Student: The target is a bacterial nucleotidyltransferase domain-containing protein: MLNGIVEILKKYLDPERIILFGSRTKENFYKNADFDIAVDNKKVDIRKKRKIMEAIEEVAGLYSCDLVFLGSVEKDFRNIILNTGKVIYERGRKG

The starting nanobody, numbered sequentially along its chain: EVQLVESGGGLVQAGGSLRLSCVASGITVRTSLLAWYRQPPGNERDWVATIYKSLIAYADSVKGRFTVSRDNAKNTLYLQMNSLEPEDTATYYCWDYFTDIWGQGTLVTVSS

The predicted pose of the binder on its target:
């Protein structure tokens, strides 16, 4: 499931990093809980965002996903996500 | 239709406290990425605080004095402002990241 989300975001956005943040990084496994995903891109237009979210919904099953664009949030809040989240993909990273 | 309505502003003396409210409709504050901004007279709009689920960030100028919270049952975002200074005088706005909707603002005046 997370691998499917990562591949979708890579396809549509070619992000430098994908970050899982919020309740999922703290091992808080509520049923039907949202995934909080951040990418280091700026916001995209509404049509492209809809395509991305529709593709994510097909692989997420019962879970919903919120997508935050770090290029379009305030610097101090962006840093909190980066410092407390888990990088689940980074471009060019081998291990 | 998404709507954000701020209230709770007023005149307060330096060192005092105020609690601002932002009542939301069309969005759910529990799962929204929400922020407080303020616009001092004759100046640009400045970021104050952001809240998203359990994550909260504050501008350096308000850390330790201001607190953001939510009441999910009332679908309301709060800004508790303590130890107010004349420099905190501004119109305070709430904003939703996902919809890019702003409230109308509520004026806070801090007298010395």
């Amino acid at each position: 499931m997370l691998n499917g989300i990562v591949e979708i975001l890579k396809k549509y956005l070619d992000p430098e990093r994908i970050i899982l943040f919020g309740s999922r990084t703290k091992e808080n496994f509520y049923k039907n809980a949202d995934f909080d995903i951040a990418v280091d891109n700026k916001k995209v237009d509404i049509r492209k965002k809809r395509k991305i979210m529709e593709a994510i919904e097909e692989v997420a099953g019962l879970y919903s996903c919120d997508l935050v664009f770090l290029g379009s949030v305030e610097k101090d809040f962006r840093n909190i996500i980066l410092n407390t989240g888990k990088v689940i993909y980074e471009r060019g990273r081998k291990g | 239709e998404v709507q954000l309505v701020e209230s709770g502003g007023g005149l307060v003396q330096a060192g005092g406290s105020l609690r601002l409210s932002c009542v939301a409709s069309g969005i759910t504050v529990r799962t929204s990425l929400l922020a407080w901004y303020r616009q001092p007279p004759g100046n640009e709009r400045d970021w104050v605080a952001t809240i998203y689920k359990s994550l909260i960030a504050y501008a350096d100028s308000v850390k330790g004095r201001f607190t953001v919270s939510r009441d999910n049952a009332k679908n309301t975002l709060y800004l508790q402002m303590n130890s107010l200074e004349p420099e905190d005088t501004a119109t305070y706005y709430c904003w939703d990241y996902f919809t890019d909707i702003w409230g109308q603002g509520t004026l806070v005046t801090v007298s010395s």

All structures and binding outcomes here are computed by a model, not measured.

What does p.Tyr52Phe do in the binder's CDR2?

Tutor: Tyr52 rests against the target's Phe21, Asp36 and Phe77 and hydrogen-bonds to Asp36 and Asp66. The model finds the variant more likely to bind, so it becomes the reference. Phenylalanine loses those bonds but keeps the packing, suggesting that the ring matters more than the hydroxyl in this partly aromatic patch.

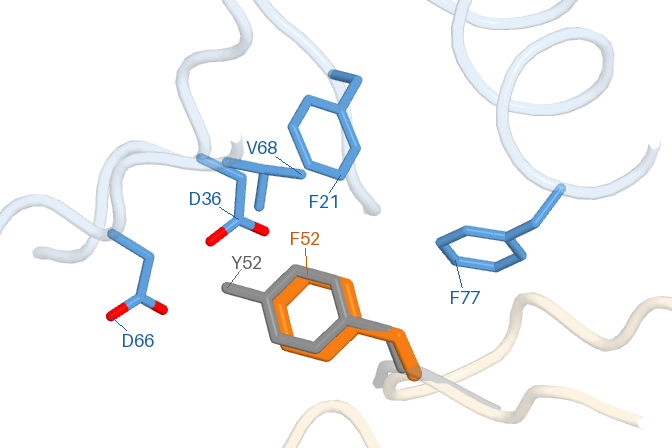
p.Tyr52Phe near target Phe21, Asp36, Asp66 and Phe77, with the old side chain gray, the new orange and the target blue. Only one of the repeated predictions is pictured each time, with dashes for its possible hydrogen bonds; some don't hold up in repeat predictions, and the text doesn't count them.

Student: What about p.Ser54Asp with p.Tyr97Asn?

Tutor: Ser54 has no stable contact. Tyr97, in CDR3, touches the target's Lys43, Val68 and Val73 and hydrogen-bonds to Lys43 and the Phe69 backbone. Predicted binding becomes more likely, and both swaps enter the reference. Asp54 stays free, Asn97 keeps the Phe69 bond, and binder Phe98 gains target Lys49. The smaller residue may let CDR3 resettle, though neither swap is isolated.

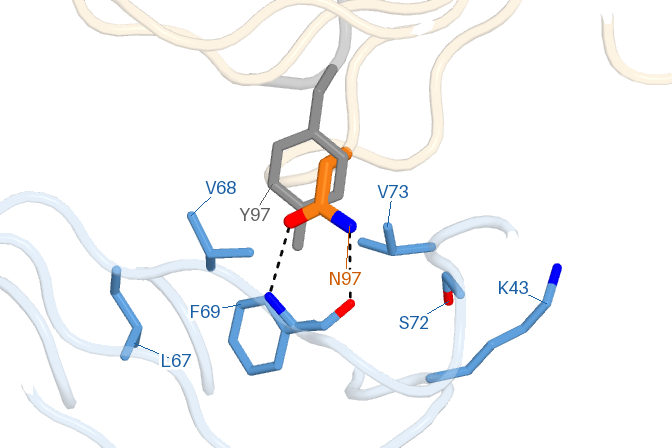
p.Tyr97Asn beside target Lys43, Val68, Phe69 and Val73.

Student: And p.Val29Ile, in CDR1?

Tutor: Val29 makes no lasting contact with the target. The modelled chance of binding is about the same, so the reference stands. Isoleucine makes none either, which probably explains it.

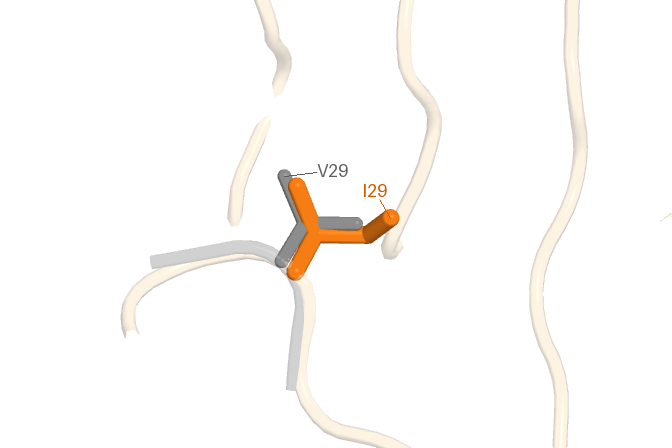
p.Val29Ile, with no target residue close enough to draw.

Student: How do p.Thr50Met, p.Phe52Leu, p.Trp95Arg and p.Phe98Val fare together?

Tutor: Thr50 and Phe52 share the target's Phe77, Trp95 touches Ser72, and Phe98 lies against Ile46, Lys49, Met53, Leu67 and Phe69. This variant is less likely to bind, by the model. Met50 adds Val73, but Leu52 loses Asp36 and Val68, Val98 keeps only Lys49, and Arg95 sits near target Lys43. Thinner packing and charge repulsion could both contribute.

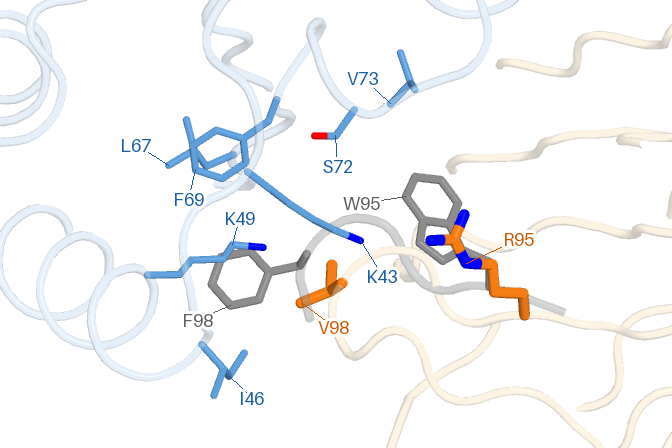
p.Phe98Val and p.Trp95Arg among target Lys43, Ile46, Lys49 and Ser72.

Student: Suppose we combine p.Thr31Ile, p.Ile56Arg, p.Phe98Leu and p.Asp100Ile.

Tutor: Phe98 has that broad contact, while Thr31 only grazes target Asp66, Ile56 grazes Phe77 and Ile80, and Asp100 grazes Lys49. The model rates binding far less likely and cannot place the binder reliably. Losing the ring at 98 may matter, but there are no new contacts to judge by.

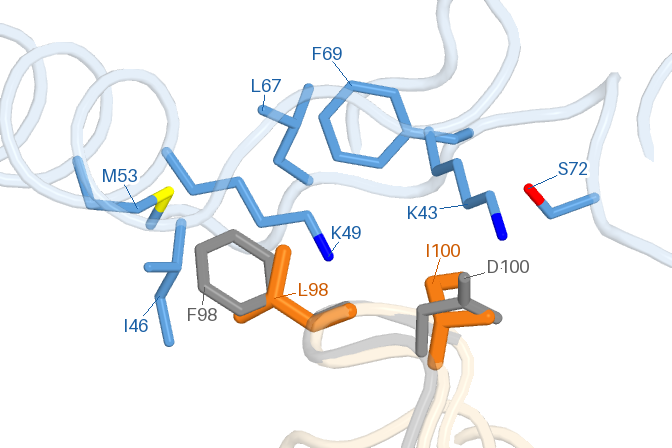
p.Phe98Leu and p.Asp100Ile near target Ile46, Lys49 and Phe69.

Student: What happens with p.Thr31His and p.Thr99Arg?

Tutor: Thr31 skims the target's Asp66, and Thr99 leans on Ile46. Binding is predicted to be about as likely as before, and neither swap is kept. His31 brushes Asp34 and Asp66, while Arg99 has no steady partner. Elsewhere the binder gains hydrogen bonds to Glu74 but lets go of Phe69, so the changes may cancel.

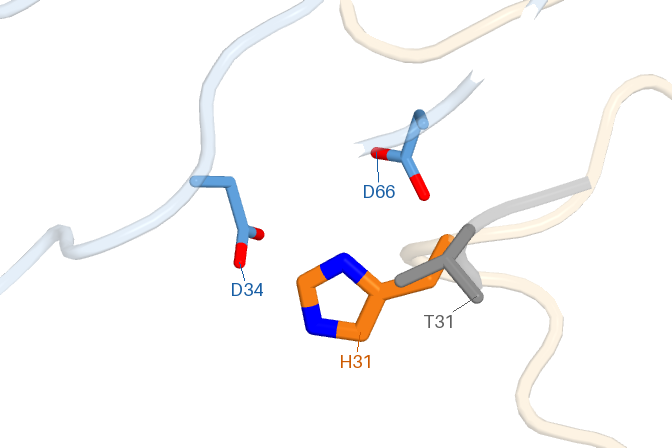
p.Thr31His beside target Asp34 and Asp66.

Student: And p.Thr50Val with p.Tyr58Arg?

Tutor: Thr50 sits against target Phe77, and Tyr58 just reaches Asp76. By the model, this pair is much less likely to bind. The new residues make the same contacts as the old, which leaves the drop unexplained.

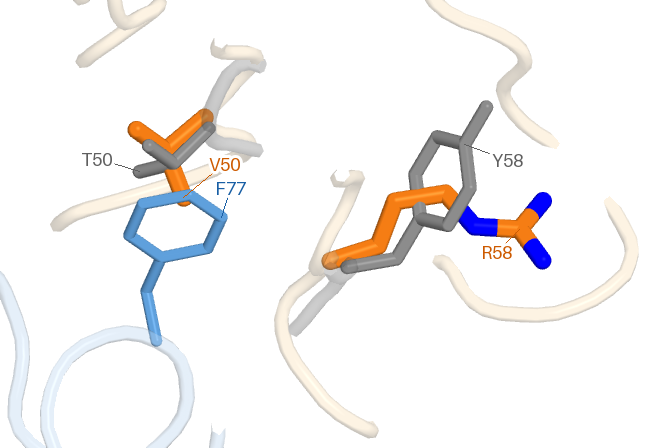
p.Thr50Val and p.Tyr58Arg with target Phe77.

Student: What of p.Phe52Arg, p.Asn97Tyr, p.Phe98Gln and p.Thr99Val?

Tutor: Phe52 contacts the target's Phe21, Asp36, Val68 and Phe77. Asn97 holds Phe69, Phe98 spans the patch around Ile46, and Thr99 touches Ile46 too. The predicted likelihood of binding falls. Arg52 forms salt bridges with Asp36 and Asp66 and Tyr97 widens its contacts, but binder Lys53 loses its Asp66 bridge, Gln98 keeps only Lys49, and Val99 loses Ile46. Arginine may simply compete with Lys53 while CDR3 gives up nonpolar contact.

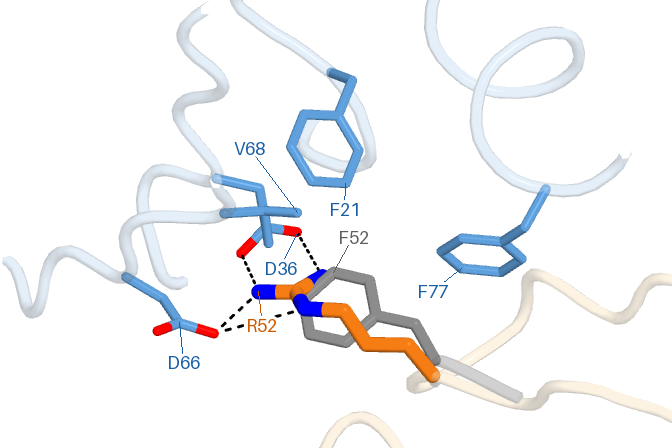
p.Phe52Arg among target Phe21, Asp36, Asp66 and Phe77.

Student: How about p.Leu33Arg with p.Lys53Thr?

Tutor: Leu33 nestles against target Val68, Val73 and Phe77, and Lys53 bridges to Asp36 and Asp66. Binding becomes far less likely in the model, with no dependable pose. A charge in a greasy patch and the loss of salt bridges are both plausible causes.

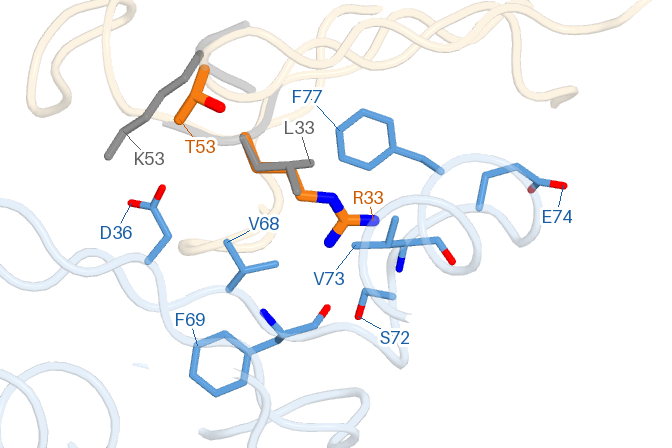
p.Leu33Arg and p.Lys53Thr laid onto the earlier pose, near target Asp36, Val68, Val73 and Phe77.

Student: Consider p.Ile51Met, p.Lys53Asp, p.Tyr58His and p.Phe98Met.

Tutor: Ile51 and Tyr58 lightly touch the target's Phe77 and Asp76, respectively, while Lys53 holds the aspartates and Phe98 covers the Ile46 patch. The model considers this variant much less likely to bind and settles on no pose. Asp53 would face acidic residues, so repulsion is a reasonable guess, though the other swaps may contribute.

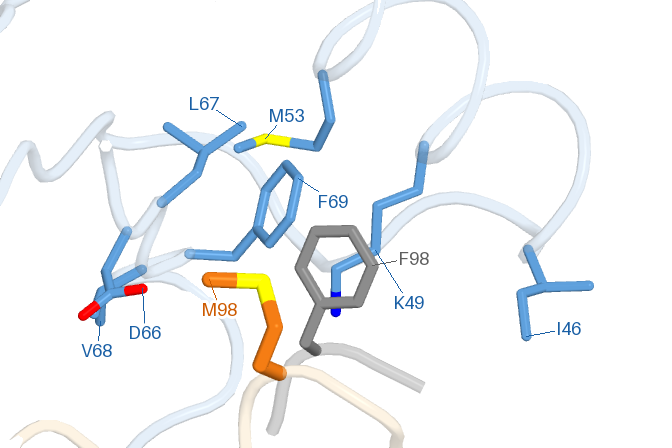
p.Phe98Met near target Ile46, Lys49, Met53 and Phe69.

Student: And p.Leu33Tyr with p.Lys53Gly?

Tutor: These replace the leucine on target Val68, Val73 and Phe77 and the lysine on Asp36 and Asp66. The computed chance of binding drops sharply, and the placement is uncertain. Tyrosine may crowd its site, and glycine cannot form a salt bridge.

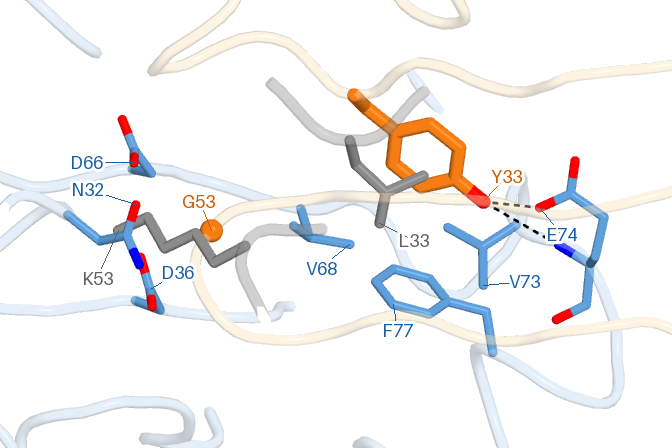
p.Leu33Tyr and p.Lys53Gly near target Asp36, Asp66, Val68 and Phe77.

Student: What does p.Thr50Ile do alone?

Tutor: Thr50 touches the target's Phe77. With isoleucine, the model says, the binder is less likely to bind. Ile50 keeps Phe77 but also presses on Glu74, and binder Asp46 ends up near that same acid. A small polar side chain probably suits this charged neighbor better.

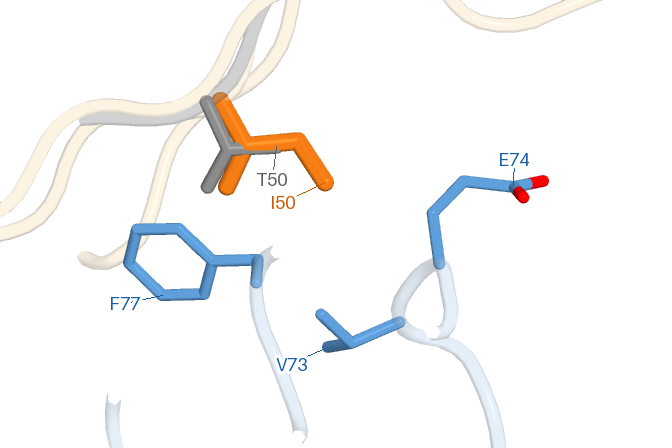
p.Thr50Ile beside target Val73, Glu74 and Phe77.

Student: What about p.Leu33Tyr, p.Thr50Val, p.Phe52Met and p.Thr99Asn?

Tutor: Leu33, Thr50 and Phe52 all meet target Phe77, and Thr99 meets Ile46. Binding is predicted to be far less likely, and no trustworthy pose emerges. Reshaping so much around Phe77 may spoil the fit, but no single swap can be blamed.

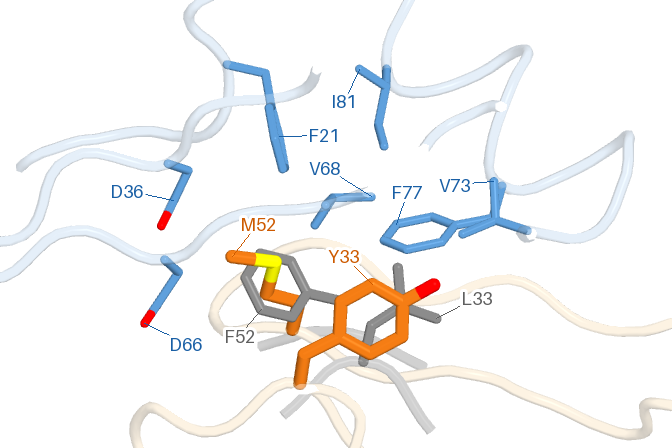
p.Phe52Met and p.Leu33Tyr around target Phe21, Val68 and Phe77.

Student: And p.Leu55Phe?

Tutor: Leu55, in CDR2, lies against the target's Phe21, Phe77 and Ile80. The model judges the variant less likely to bind. The ring adds Gly22 and Ile81, but binder Asp60 nears target Asp76 and Asn97 stops packing against Phe69. Extra bulk may nudge the whole binder, so more local contact need not help.

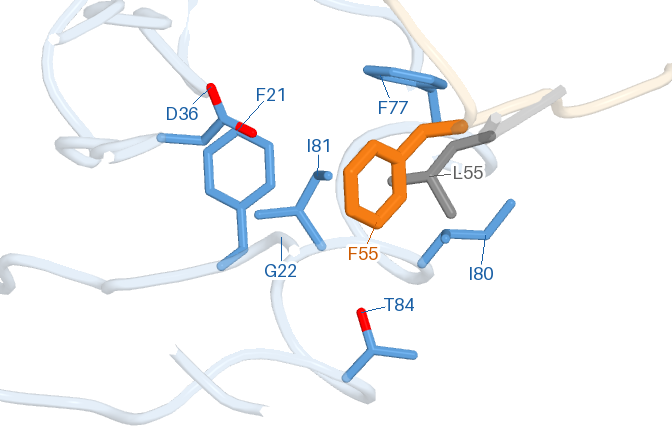
p.Leu55Phe among target Phe21, Gly22, Phe77, Ile80 and Ile81.

Student: What comes of p.Thr28Asp, p.Val29Ile, p.Thr31His and p.Leu33Ile, all in CDR1?

Tutor: Thr28 and Val29 have no steady partners, Thr31 grazes target Asp66, and Leu33 touches Val68, Val73 and Phe77. This variant is more likely to bind, by the model, and becomes the reference. Residues 28 and 29 remain free, His31 hydrogen-bonds to Asp66, and Ile33 keeps only Val68. Binder Tyr37 and Thr50 gain bonds to Glu74, while Asn97 leaves Phe69. The new polar contacts may help, but His31 and Ile29 each appeared earlier without a gain, so the credit stays with the combination.

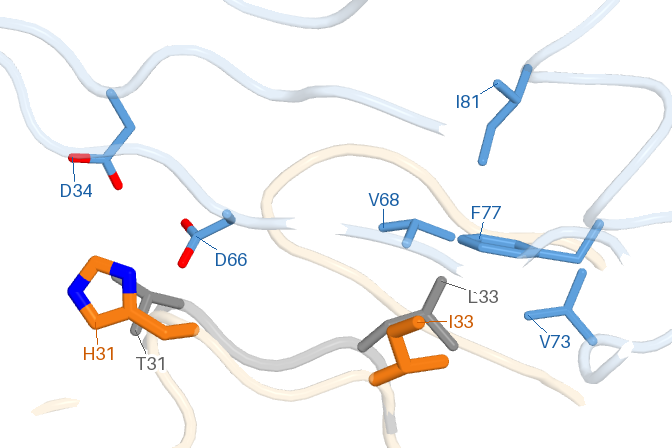
p.Leu33Ile and p.Thr31His near target Asp34, Asp66, Val68 and Phe77.

Student: How do p.Ile51Trp, p.Phe52Trp, p.Asn97Glu and p.Phe98Val compare with that?

Tutor: Ile51 skims the target's Phe77, and Phe52 sits among Phe21, Asp36, Asp66, Val68 and Phe77. Asn97 hydrogen-bonds to Lys43 and Ser72, and Phe98 touches Ile46 and Lys49. Modelled binding is much less likely, with no reliable pose. Adjacent tryptophans may overfill the site, and valine offers less surface at 98.

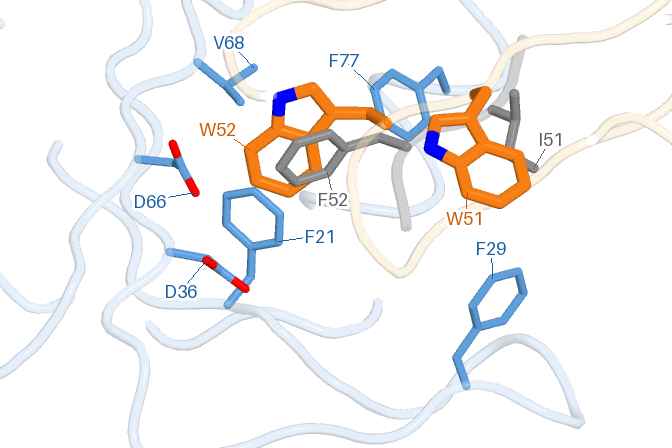
p.Phe52Trp and p.Ile51Trp near target Phe21, Asp36, Val68 and Phe77.

Student: Which design is best overall?

Tutor: The reference carrying p.Thr28Asp, p.Val29Ile, p.Thr31His, p.Leu33Ile, p.Tyr52Phe, p.Ser54Asp and p.Tyr97Asn. By the model it is far more likely to bind than the start, though its interface is only moderately confident.

Its sequence is: EVQLVESGGGLVQAGGSLRLSCVASGIDIRHSILAWYRQPPGNERDWVATIFKDLIAYADSVKGRFTVSRDNAKNTLYLQMNSLEPEDTATYYCWDNFTDIWGQGTLVTVSS

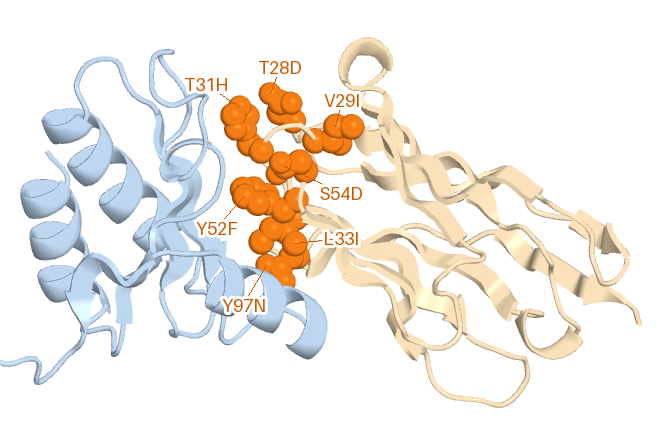
The final complex, with the target pale blue, the binder pale orange and the changed side chains as orange spheres.

Student: So what does this target want from a binder?

Tutor: The predictions favor a snug nonpolar center on the target's Phe21, Val68, Phe77 and Ile80, supplied by phenylalanine at binder position 52, leucine at 55 and a branched aliphatic residue at 33. Around it, Lys53 pairs with the acidic Asp34, Asp36 and Asp66, His31 bonds to Asp66, and Tyr37 and Thr50 bond to Glu74. In CDR3, the favored design puts a small polar residue at 97, phenylalanine at 98 against Ile46 and Lys49, and Asp100 opposite Lys43.

Single swaps argue against tyrosine at 52, isoleucine at 50 and phenylalanine at 55. Replacing Lys53 or Phe98, or putting arginine or tyrosine at 33, also looks best avoided, although that evidence comes only from combined swaps.